Side-chain swaps in a nanobody against a YhgA-like protein

The target is the putative transposase YhgA-like domain-containing protein from unclassified Candidatus Kentron.

Target sequence: MTDTSQPHDLFFKELTSRSERAGALLRERLPREIVKSFSSKPPEPVPGSFVEEQLREHLSDRLFKVETLGGRTAFLYVLIEHKSTPDGKVGWQLLRYMVEILKQWEEDNPDWKRLPAIVPFVFYHGAREWKIPNEFLYLVDAEEGWENYLLNFRFPVLDLGTIPDEQLSRDRRLRPWLVAMKYATSTAALKFRYHLG

Starting nanobody, numbered sequentially along its chain: QVQLQESGGGLVQAGGSLRLSCTTSGFLSDRDKISWFRQAPGEEREFVGAIFIVSDLTDYADSVKGRFTISRDNAKNTFYLQMNSLKTEDTAVYYCARGRYYTFRPSGGVWGQGTQVTVSS

A model of the two together, with the target as the first chain:
């Protein structure tokens, strides 16, 4: 029996444990129309995971709280795919976990008037290029013309395999971590790097 | 406004190869896919495969996976269905169609006229 999900999860947690690295990752890789609204405050990690235990071999997640220039609190939800090939149902996973975030928020804010914005983000470091459309609507079996009445959202996907190593980040503290993720094809490689550091 | 025209059908021996073309005119959006369907006499149209405009992702029916390949040539506004290792059960009229990637069956979609493929034993 091997537990390959725990070393990947620990590695990503450590990658994002420093606010400088988490901030660089999110500012460099989220869409500009999202990032332009961020304040200068670093993203605040929210403890915990929404990923079911049976899926943790292949999935990890991180939740960040950010403040916007308009004075709003928003959430950034990062789902990390550890599989070697893209998962065509990732939009369903994202929806499920975003609902759980909203449920937790409702419990913490019982008199809420408005729900917080949650921006989902997929971090993918598998060998096969991610070519799946990054829109929830891809999963829906519907008639053409129904789009405006259906549940839908888009999600950015970072596919490390498509980015030259020198372009993985302009932040010299973050880039080595992304190189390690890009070329990590086994738990043993991540374990070795994590335990030596 | 999208118009589609298939070509390249014909007679071929089992085990042989054939390449079909689907020439498009008009606008294709990022939510579009070009699909190939086939129809044998007395049968309903059967999905063969598709290519997604946004990313060139391809998808294939199990019956043709590994034997058929879809590609595109943007300079010629043309999509190809390369059919290898043909079997007599591949005999059908082949259609290309434009649909949305969230519509498995193109109802109200745009279809070509079809091109006959006949595989002899």
């Amino acid at each position: 029996m091997t537990d390959t999900s725990q070393p990947h999860d620990l590695f990503f947690k450590e990658l994002t444990s420093r606010s400088e690295r988490a901030g660089a990752l999110l500012r460099e890789r989220l869409p500009r129309e999202i990032v332009k609204s961020f304040s200068s405050k670093p993203p605040e990690p929210v403890p915990g995971s929404f990923v079911e235990e049976q899926l943790r071999e292949h999935l990890s997640d991180r939740l960040f709280k950010v403040e916007t220039l308009g004075g709003r609190t928003a959430f950034l939800y990062v789902l990390i795919e550890h599989k070697s090939t893209p998962d065509g149902k990732v939009g369903w996973q994202l929806l499920r976990y975003m609902v759980e975030i909203l449920k937790q928020w409702e419990e913490d804010n019982p008199d809420w008037k408005r729900l917080p914005a949650i921006v989902p983000f997929v971090f993918y470091h598998g060998a096969r290029e991610w070519k799946i459309p990054n829109e929830f609507l891809y999963l829906v079996d519907a008639e053409e013309g129904w789009e405006n009445y259906l549940l839908n959202f888009r999600f950015p996907v970072l596919d490390l395999g498509t980015i030259p190593d020198e372009q993985l980040s302009r932040d010299r503290r973050l880039r080595p971590w992304l190189v390690a993720m890009k070329y990590a094809t086994s738990t043993a490689a991540l374990k070795f790097r994590y335990h030596l550091g | 406004q999208v118009q589609l025209q298939e070509s390249g059908g014909g007679l071929v021996q089992a085990g042989g190869s054939l390449r079909l073309s689907c020439t498009t005119s008009g606008f294709l959006s990022d939510r579009d896919k070009i699909s190939w369907f086939r129809q044998a006499p007395g049968e309903e149209r059967e999905f063969v495969g598709a290519i997604f405009i946004v990313s060139d992702l391809t998808d294939y029916a199990d019956s043709v996976k590994g034997r058929f390949t879809i590609s595109r040539d943007n300079a010629k506004n043309t999509f190809y269905l390369q059919m290898n290792s043909l079997k007599t059960e591949d005999t059908a009229v082949y259609y290309c169609a434009r649909g949305r990637y969230y519509t498995f069956r193109p109802s109200g979609g745009v279809w070509g006229q079809g091109t006959q493929v006949t595989v002899s034993s």

All structures and binding outcomes described here are computed rather than measured.

Suppose we introduce Thr103Trp/Phe104Lys into the starting nanobody: what happens to binding? Predicted binding drops sharply. In the binder's CDR3 loop, Thr103 hydrogen-bonds to the backbone of target Ala142, and Phe104 grazes target Asp141. After the swaps, the nanobody cannot be placed reliably. Tryptophan may be too bulky to replace a small hydrogen-bonding residue, but this trial cannot separate the two changes.

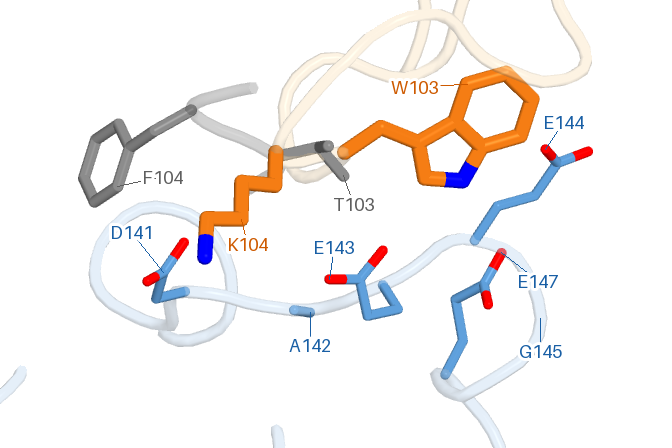
Thr103Trp/Phe104Lys near target Asp141 and Ala142, with old side chains gray, new ones orange and target residues blue. In every panel, a dashed line is a polar contact in that particular model; some don't hold up in repeat predictions, and the text doesn't count them.

Does Tyr102Lys give the target a stronger partner than the current lead, still the starting design? No, a much weaker one is predicted. Tyr102 in CDR3 rests against target Leu137 and Glu147, hydrogen-bonds to that glutamate, and pairs its backbone with that of target Ala142. With lysine, no convincing complex emerges. A positive charge looks suited to this acidic patch, but probably cannot replace the ring's broad packing surface.

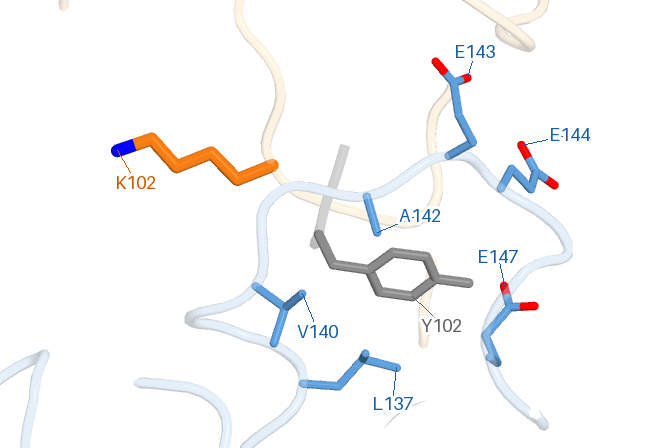
Tyr102Lys laid onto the earlier design's pose, near target Leu137, Ala142 and Glu147.

Which direction does affinity move with Arg31Lys/Ser55Asp? Steeply downward in the prediction. Arg31 in CDR1 forms a salt bridge with target Glu135, though it also lies near the like-charged target Arg154. Ser55 in CDR2 touches target Lys131 and hydrogen-bonds to its backbone. The variant has no dependable binding position, which could reflect lysine's shorter reach, aspartate's added charge, or both.

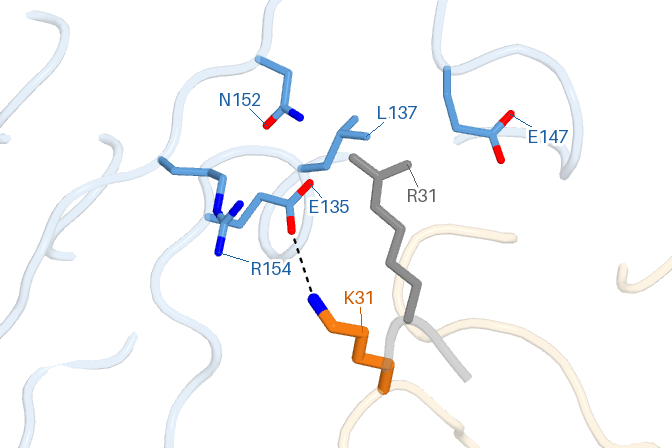
Arg31Lys beside target Glu135 and Arg154.

Is the Arg100Lys variant an improvement over the current lead? Yes, it is a predicted improvement, and the swap is carried forward. Arg100 in CDR3 lies against target Glu144 and forms a salt bridge with it. Lysine keeps the packing and the positive charge but loses the bridge, so the contacts do not explain the gain.

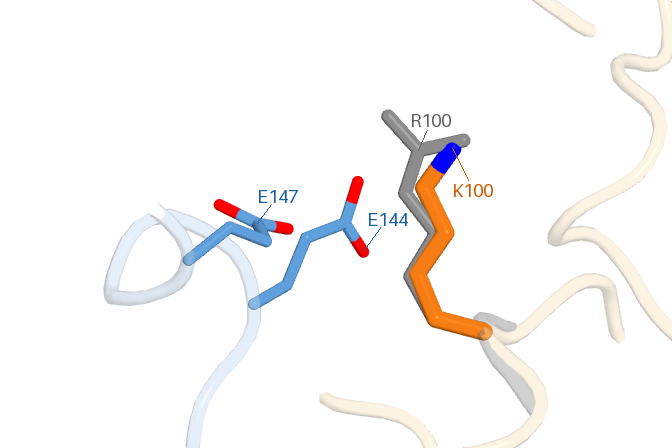
Arg100Lys beside target Glu144 and Glu147.

Does the Ser107Pro variant lose or gain affinity relative to the current lead? Neither, by the computed result, so serine stays. In the current lead, this CDR3 serine only brushes target Glu143, and proline makes no lasting contact. Elsewhere, binder Phe104 settles against target Asp141 and binder Arg105 gains a salt bridge with target Glu143. Extra contacts need not add up to a better design.

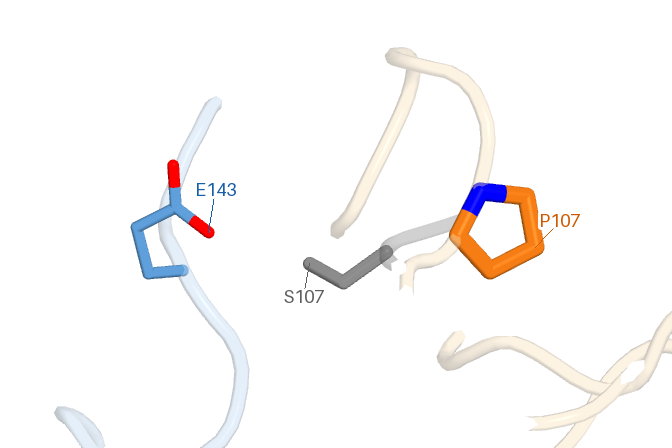
Ser107Pro beside target Glu143.

If we introduce Arg98Tyr, what happens to binding? It is predicted to decrease greatly. Arg98 in CDR3 makes a salt bridge with target Glu144, and with a neutral tyrosine there the nanobody finds no clear placement. This charge pair is probably an important anchor, perhaps more so now that binder position 100 no longer bridges to the same glutamate.

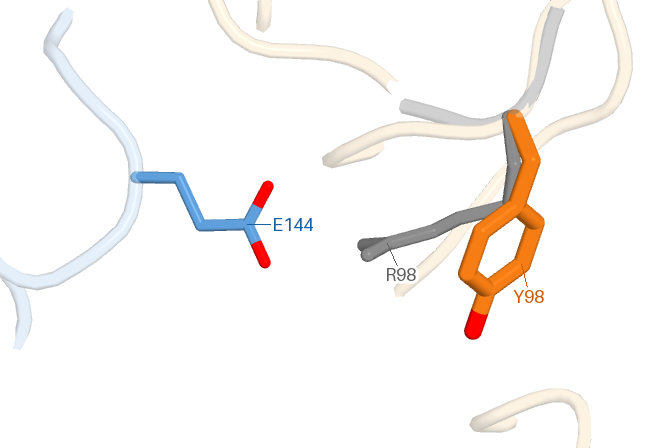
Arg98Tyr laid onto the earlier design's pose, beside target Glu144.

Would Arg31Tyr/Phe52Met give the target a stronger partner? No, the modelled partner is far weaker. Before the swaps, binder Arg31 pairs with target Glu135, while Phe52 in CDR2 sits against target Pro133 and Tyr138. Afterward, the bound arrangement is uncertain. Losing the salt bridge is a plausible cause, although the flexible methionine may also contribute.

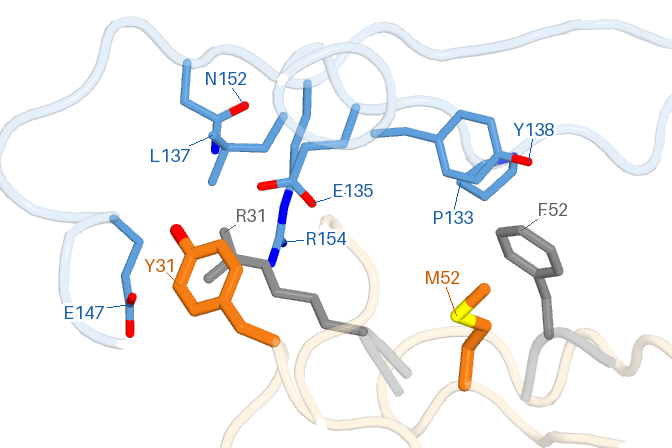
Arg31Tyr/Phe52Met near target Pro133, Glu135 and Tyr138.

Which way does affinity move with Phe52Leu? Upward in the prediction, and the swap joins Lys100 in the current lead. Phenylalanine contacts target Pro133 and Tyr138, whereas leucine in this model contacts only the proline, and binder Val54 loses its own contact with that proline. A smaller hydrophobic side chain may fit more comfortably, but the contacts alone do not account for the improvement.

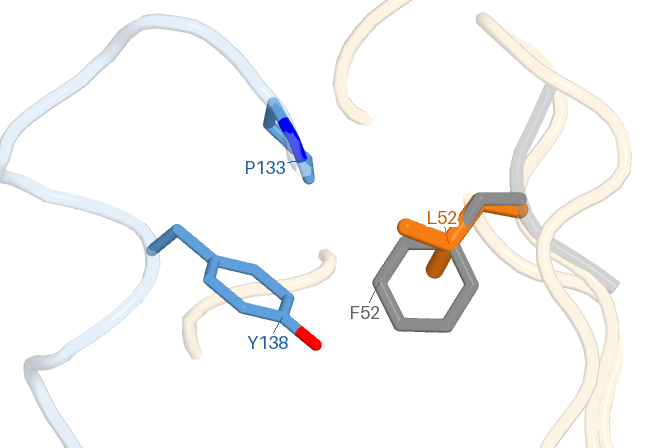
Phe52Leu beside target Pro133 and Tyr138.

Is Phe104Tyr an improvement for binding the target? No, it is predicted to be on par, and phenylalanine is kept. In the current lead, this CDR3 residue hydrogen-bonds through its backbone to target Asp141. Tyrosine preserves that bond and adds packing against the same aspartate. A backbone bond is available to either residue, which may be why the extra hydroxyl matters little.

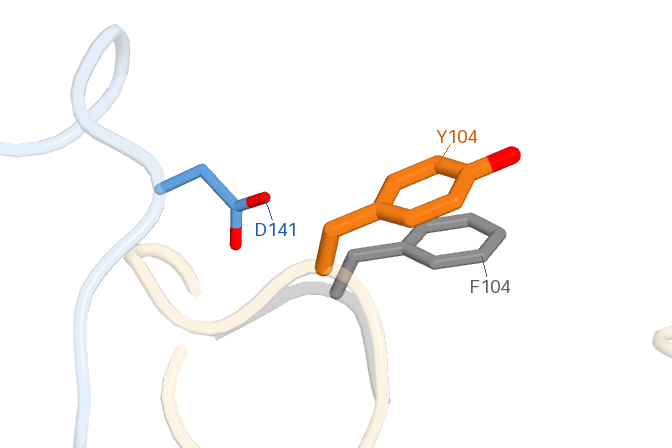
Phe104Tyr beside target Asp141.

Can you tell whether the Leu57Tyr variant loses or gains affinity? It loses predicted affinity, so leucine stays. Both side chains at this CDR2 position lie against target Lys131 and Ile132. The larger, more polar ring may fit less well, though the unchanged contacts offer no explanation.

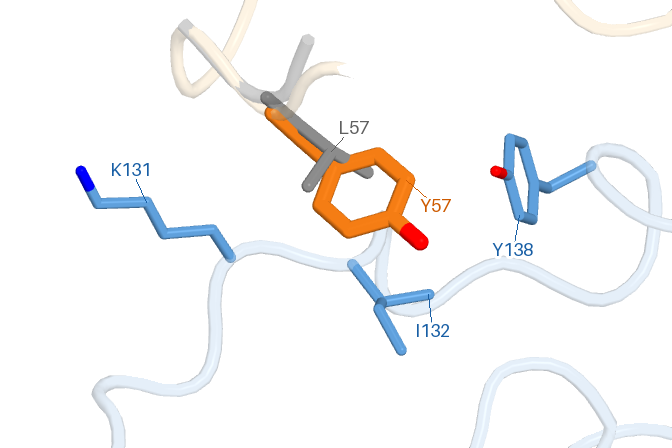
Leu57Tyr near target Lys131 and Ile132.

Suppose the swap is Tyr102Arg: what happens to binding? Computed binding falls a long way. The binder's tyrosine lies against target Leu137 and Glu147, while the arginine variant yields no trustworthy complex. As with lysine, the nearby acidic residues apparently do not make a positive charge a substitute for the aromatic ring.

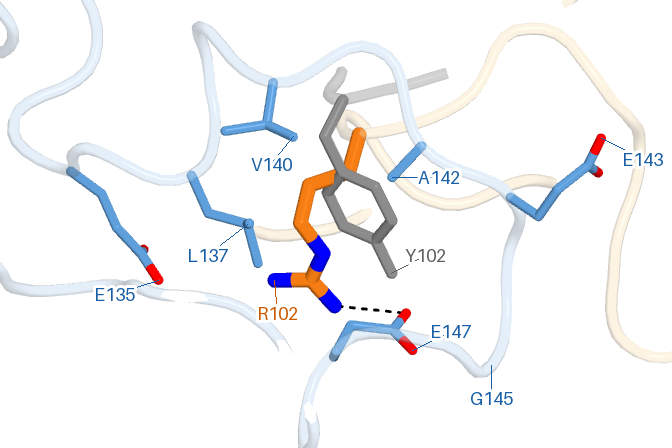
Tyr102Arg near target Leu137, Ala142 and Glu147.

Does Tyr102Phe/Pro106Gly give the target a stronger partner than the current lead? Yes, a stronger one is predicted, and both CDR3 swaps are carried forward. Binder Phe102 gives up the hydrogen bond to target Glu147 but still packs against it and Leu137, keeps the backbone bond to target Ala142, and now reaches target Glu144. Neither residue at binder position 106 holds a steady contact. Binder Phe104 gains packing against target Asp141, while binder Ser107 loses a hydrogen bond to target Glu143. The gain could come from the ring's fit, from glycine letting the loop adjust, or from both.

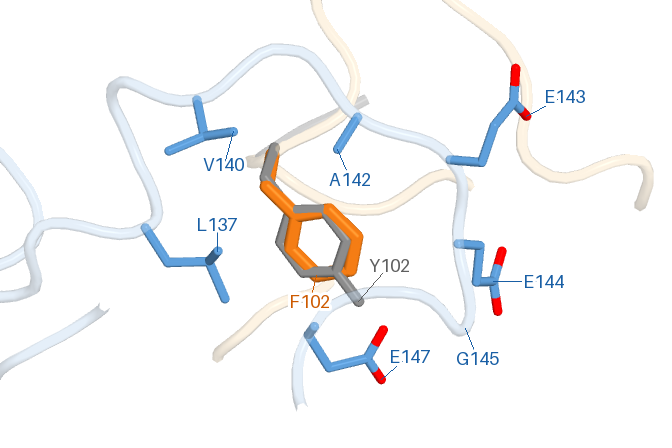
Tyr102Phe among target Leu137, Ala142, Glu144 and Glu147.

In which direction does Ser55Gln move affinity? Far downward, according to the prediction. The binder's serine sits against target Lys131 and bonds to its backbone, and with glutamine the nanobody has no well-defined place on the target. Glutamine can also form hydrogen bonds, so serine's short length is probably what suits this close approach.

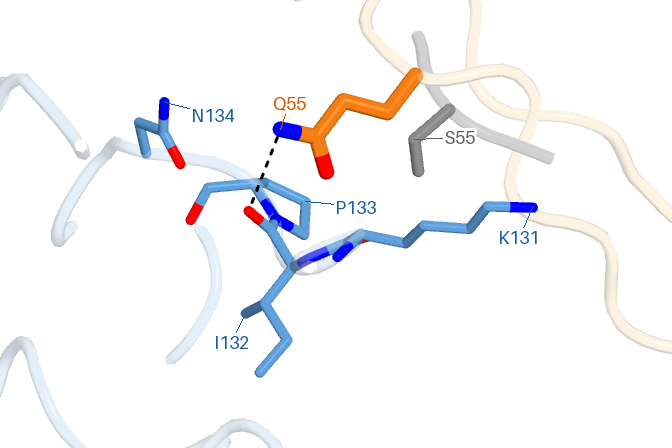
Ser55Gln near target Lys131, Ile132 and Pro133.

Is the Leu52His/Phe102Asn variant an improvement over the current lead? No, it is a large predicted step backward. In the current lead, binder Leu52 touches both target Pro133 and Tyr138, and binder Phe102 lies against target Leu137, Glu144 and Glu147. With polar residues at both positions, no reliable complex is found. Lost hydrophobic packing is a likely cause, though neither swap can be blamed individually.

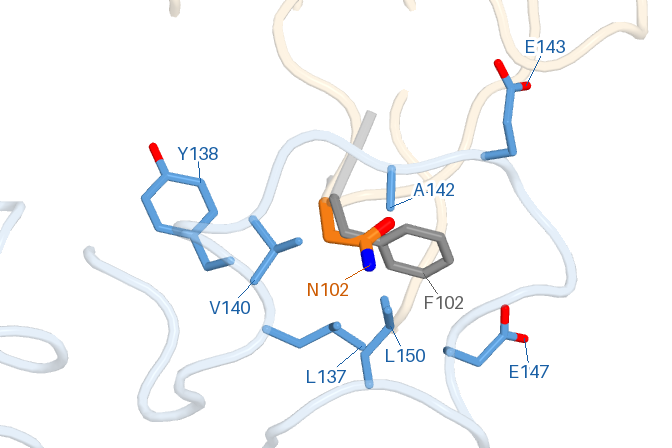
Phe102Asn laid onto the earlier design's pose, near target Leu137, Ala142 and Glu147.

Does the Arg31Tyr/Ser55Tyr variant lose or gain affinity? It is expected to lose a great deal. The swaps remove the binder's charge partner for target Glu135 and put a large ring where serine meets the backbone of target Lys131, leaving the binding position unresolved. Crowding at binder position 55 would agree with the glutamine trial, but the share due to position 31 is unknown.

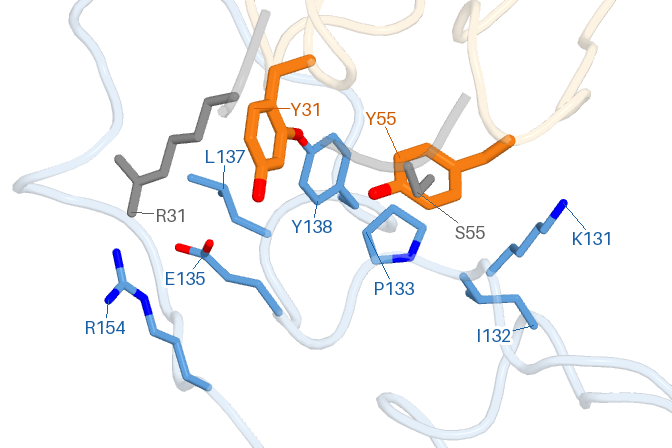
Arg31Tyr/Ser55Tyr near target Lys131, Glu135 and Arg154.

What happens to binding if we introduce Phe104Arg? Predicted binding decreases. Binder Phe104 rests against target Asp141 and bonds to it through the backbone, whereas arginine only skims it despite the opposite charge. Binder Thr103 also loses its bond to target Ala142. New packing of binder Thr103 against target Glu144, and of binder Val54 against target Pro133, apparently does not compensate.

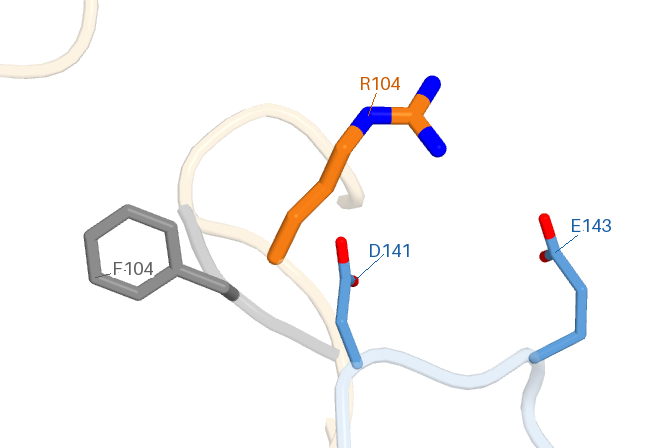
Phe104Arg beside target Asp141 and Glu143.

Would Phe102Ser give the target a stronger partner? No, a much weaker one in the model. The binder's serine keeps the backbone bond to target Ala142 and still touches target Leu137, but no longer reaches target Glu144 or Glu147. Binder Arg31 and Val54 pick up contacts with target Leu137 and Pro133, respectively. Since the backbone bond survives, the loss points to the ring's packing as a major contribution.

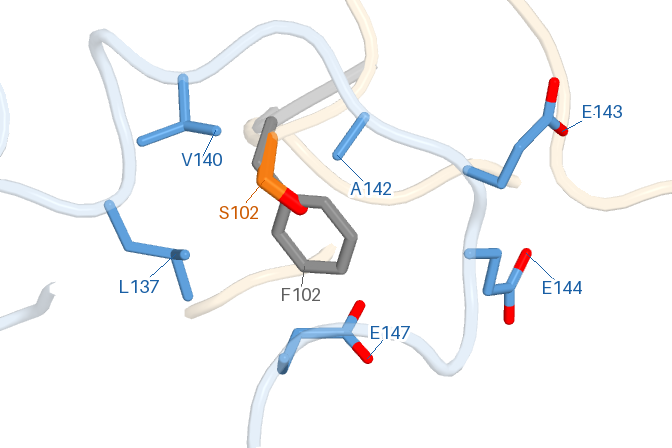
Phe102Ser among target Leu137, Ala142, Glu144 and Glu147.

The best design of the series carries Phe52Leu/Arg100Lys/Tyr102Phe/Pro106Gly. It is predicted to bind far better than the start, with moderate confidence in its modelled interface.

Its sequence: QVQLQESGGGLVQAGGSLRLSCTTSGFLSDRDKISWFRQAPGEEREFVGAILIVSDLTDYADSVKGRFTISRDNAKNTFYLQMNSLKTEDTAVYYCARGKYFTFRGSGGVWGQGTQVTVSS

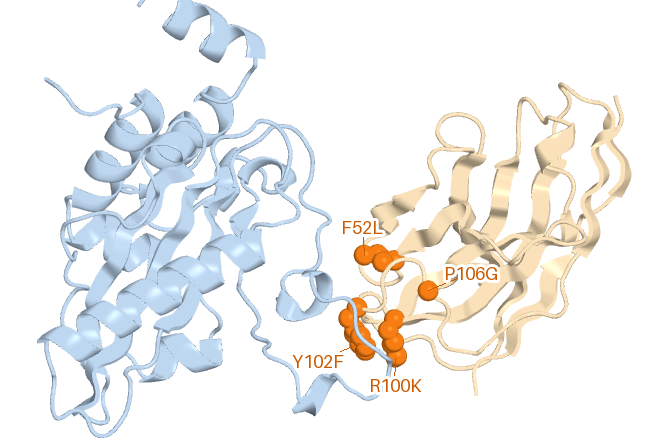
The whole final complex, with the target pale blue, the binder pale orange and side chains that differ from the start as orange spheres.

The predictions favor a binder whose CDR3 follows the target's acidic loop from Asp141 to Glu144. Binder position 102 needs an aromatic ring against target Leu137 and Glu147, and the hydroxyl appears dispensable, at least alongside Gly106. Binder Arg98 supplies the salt bridge to target Glu144, while lysine is preferred to arginine at position 100. The best design also keeps hydrogen bonds from binder residues 102 and 103 to the backbone of target Ala142, and either phenylalanine or tyrosine serves at binder position 104, beside target Asp141.

In CDR2, the predictions favor modestly sized side chains: leucine at 52 against target Pro133 and Tyr138, and serine at 55 and leucine at 57 against target Lys131. Binder Tyr101, which contacts target Pro133, Glu135 and Tyr138, is never varied, and binder Arg31 is changed only alongside other swaps, so keeping them rests mainly on their modelled contacts. The changes to avoid are extra bulk at binder positions 55 and 57, loss of the charge at 98, and loss of the rings at 102 and 104. Although this target surface is acidic, trading either ring for a positive charge lowers predicted binding.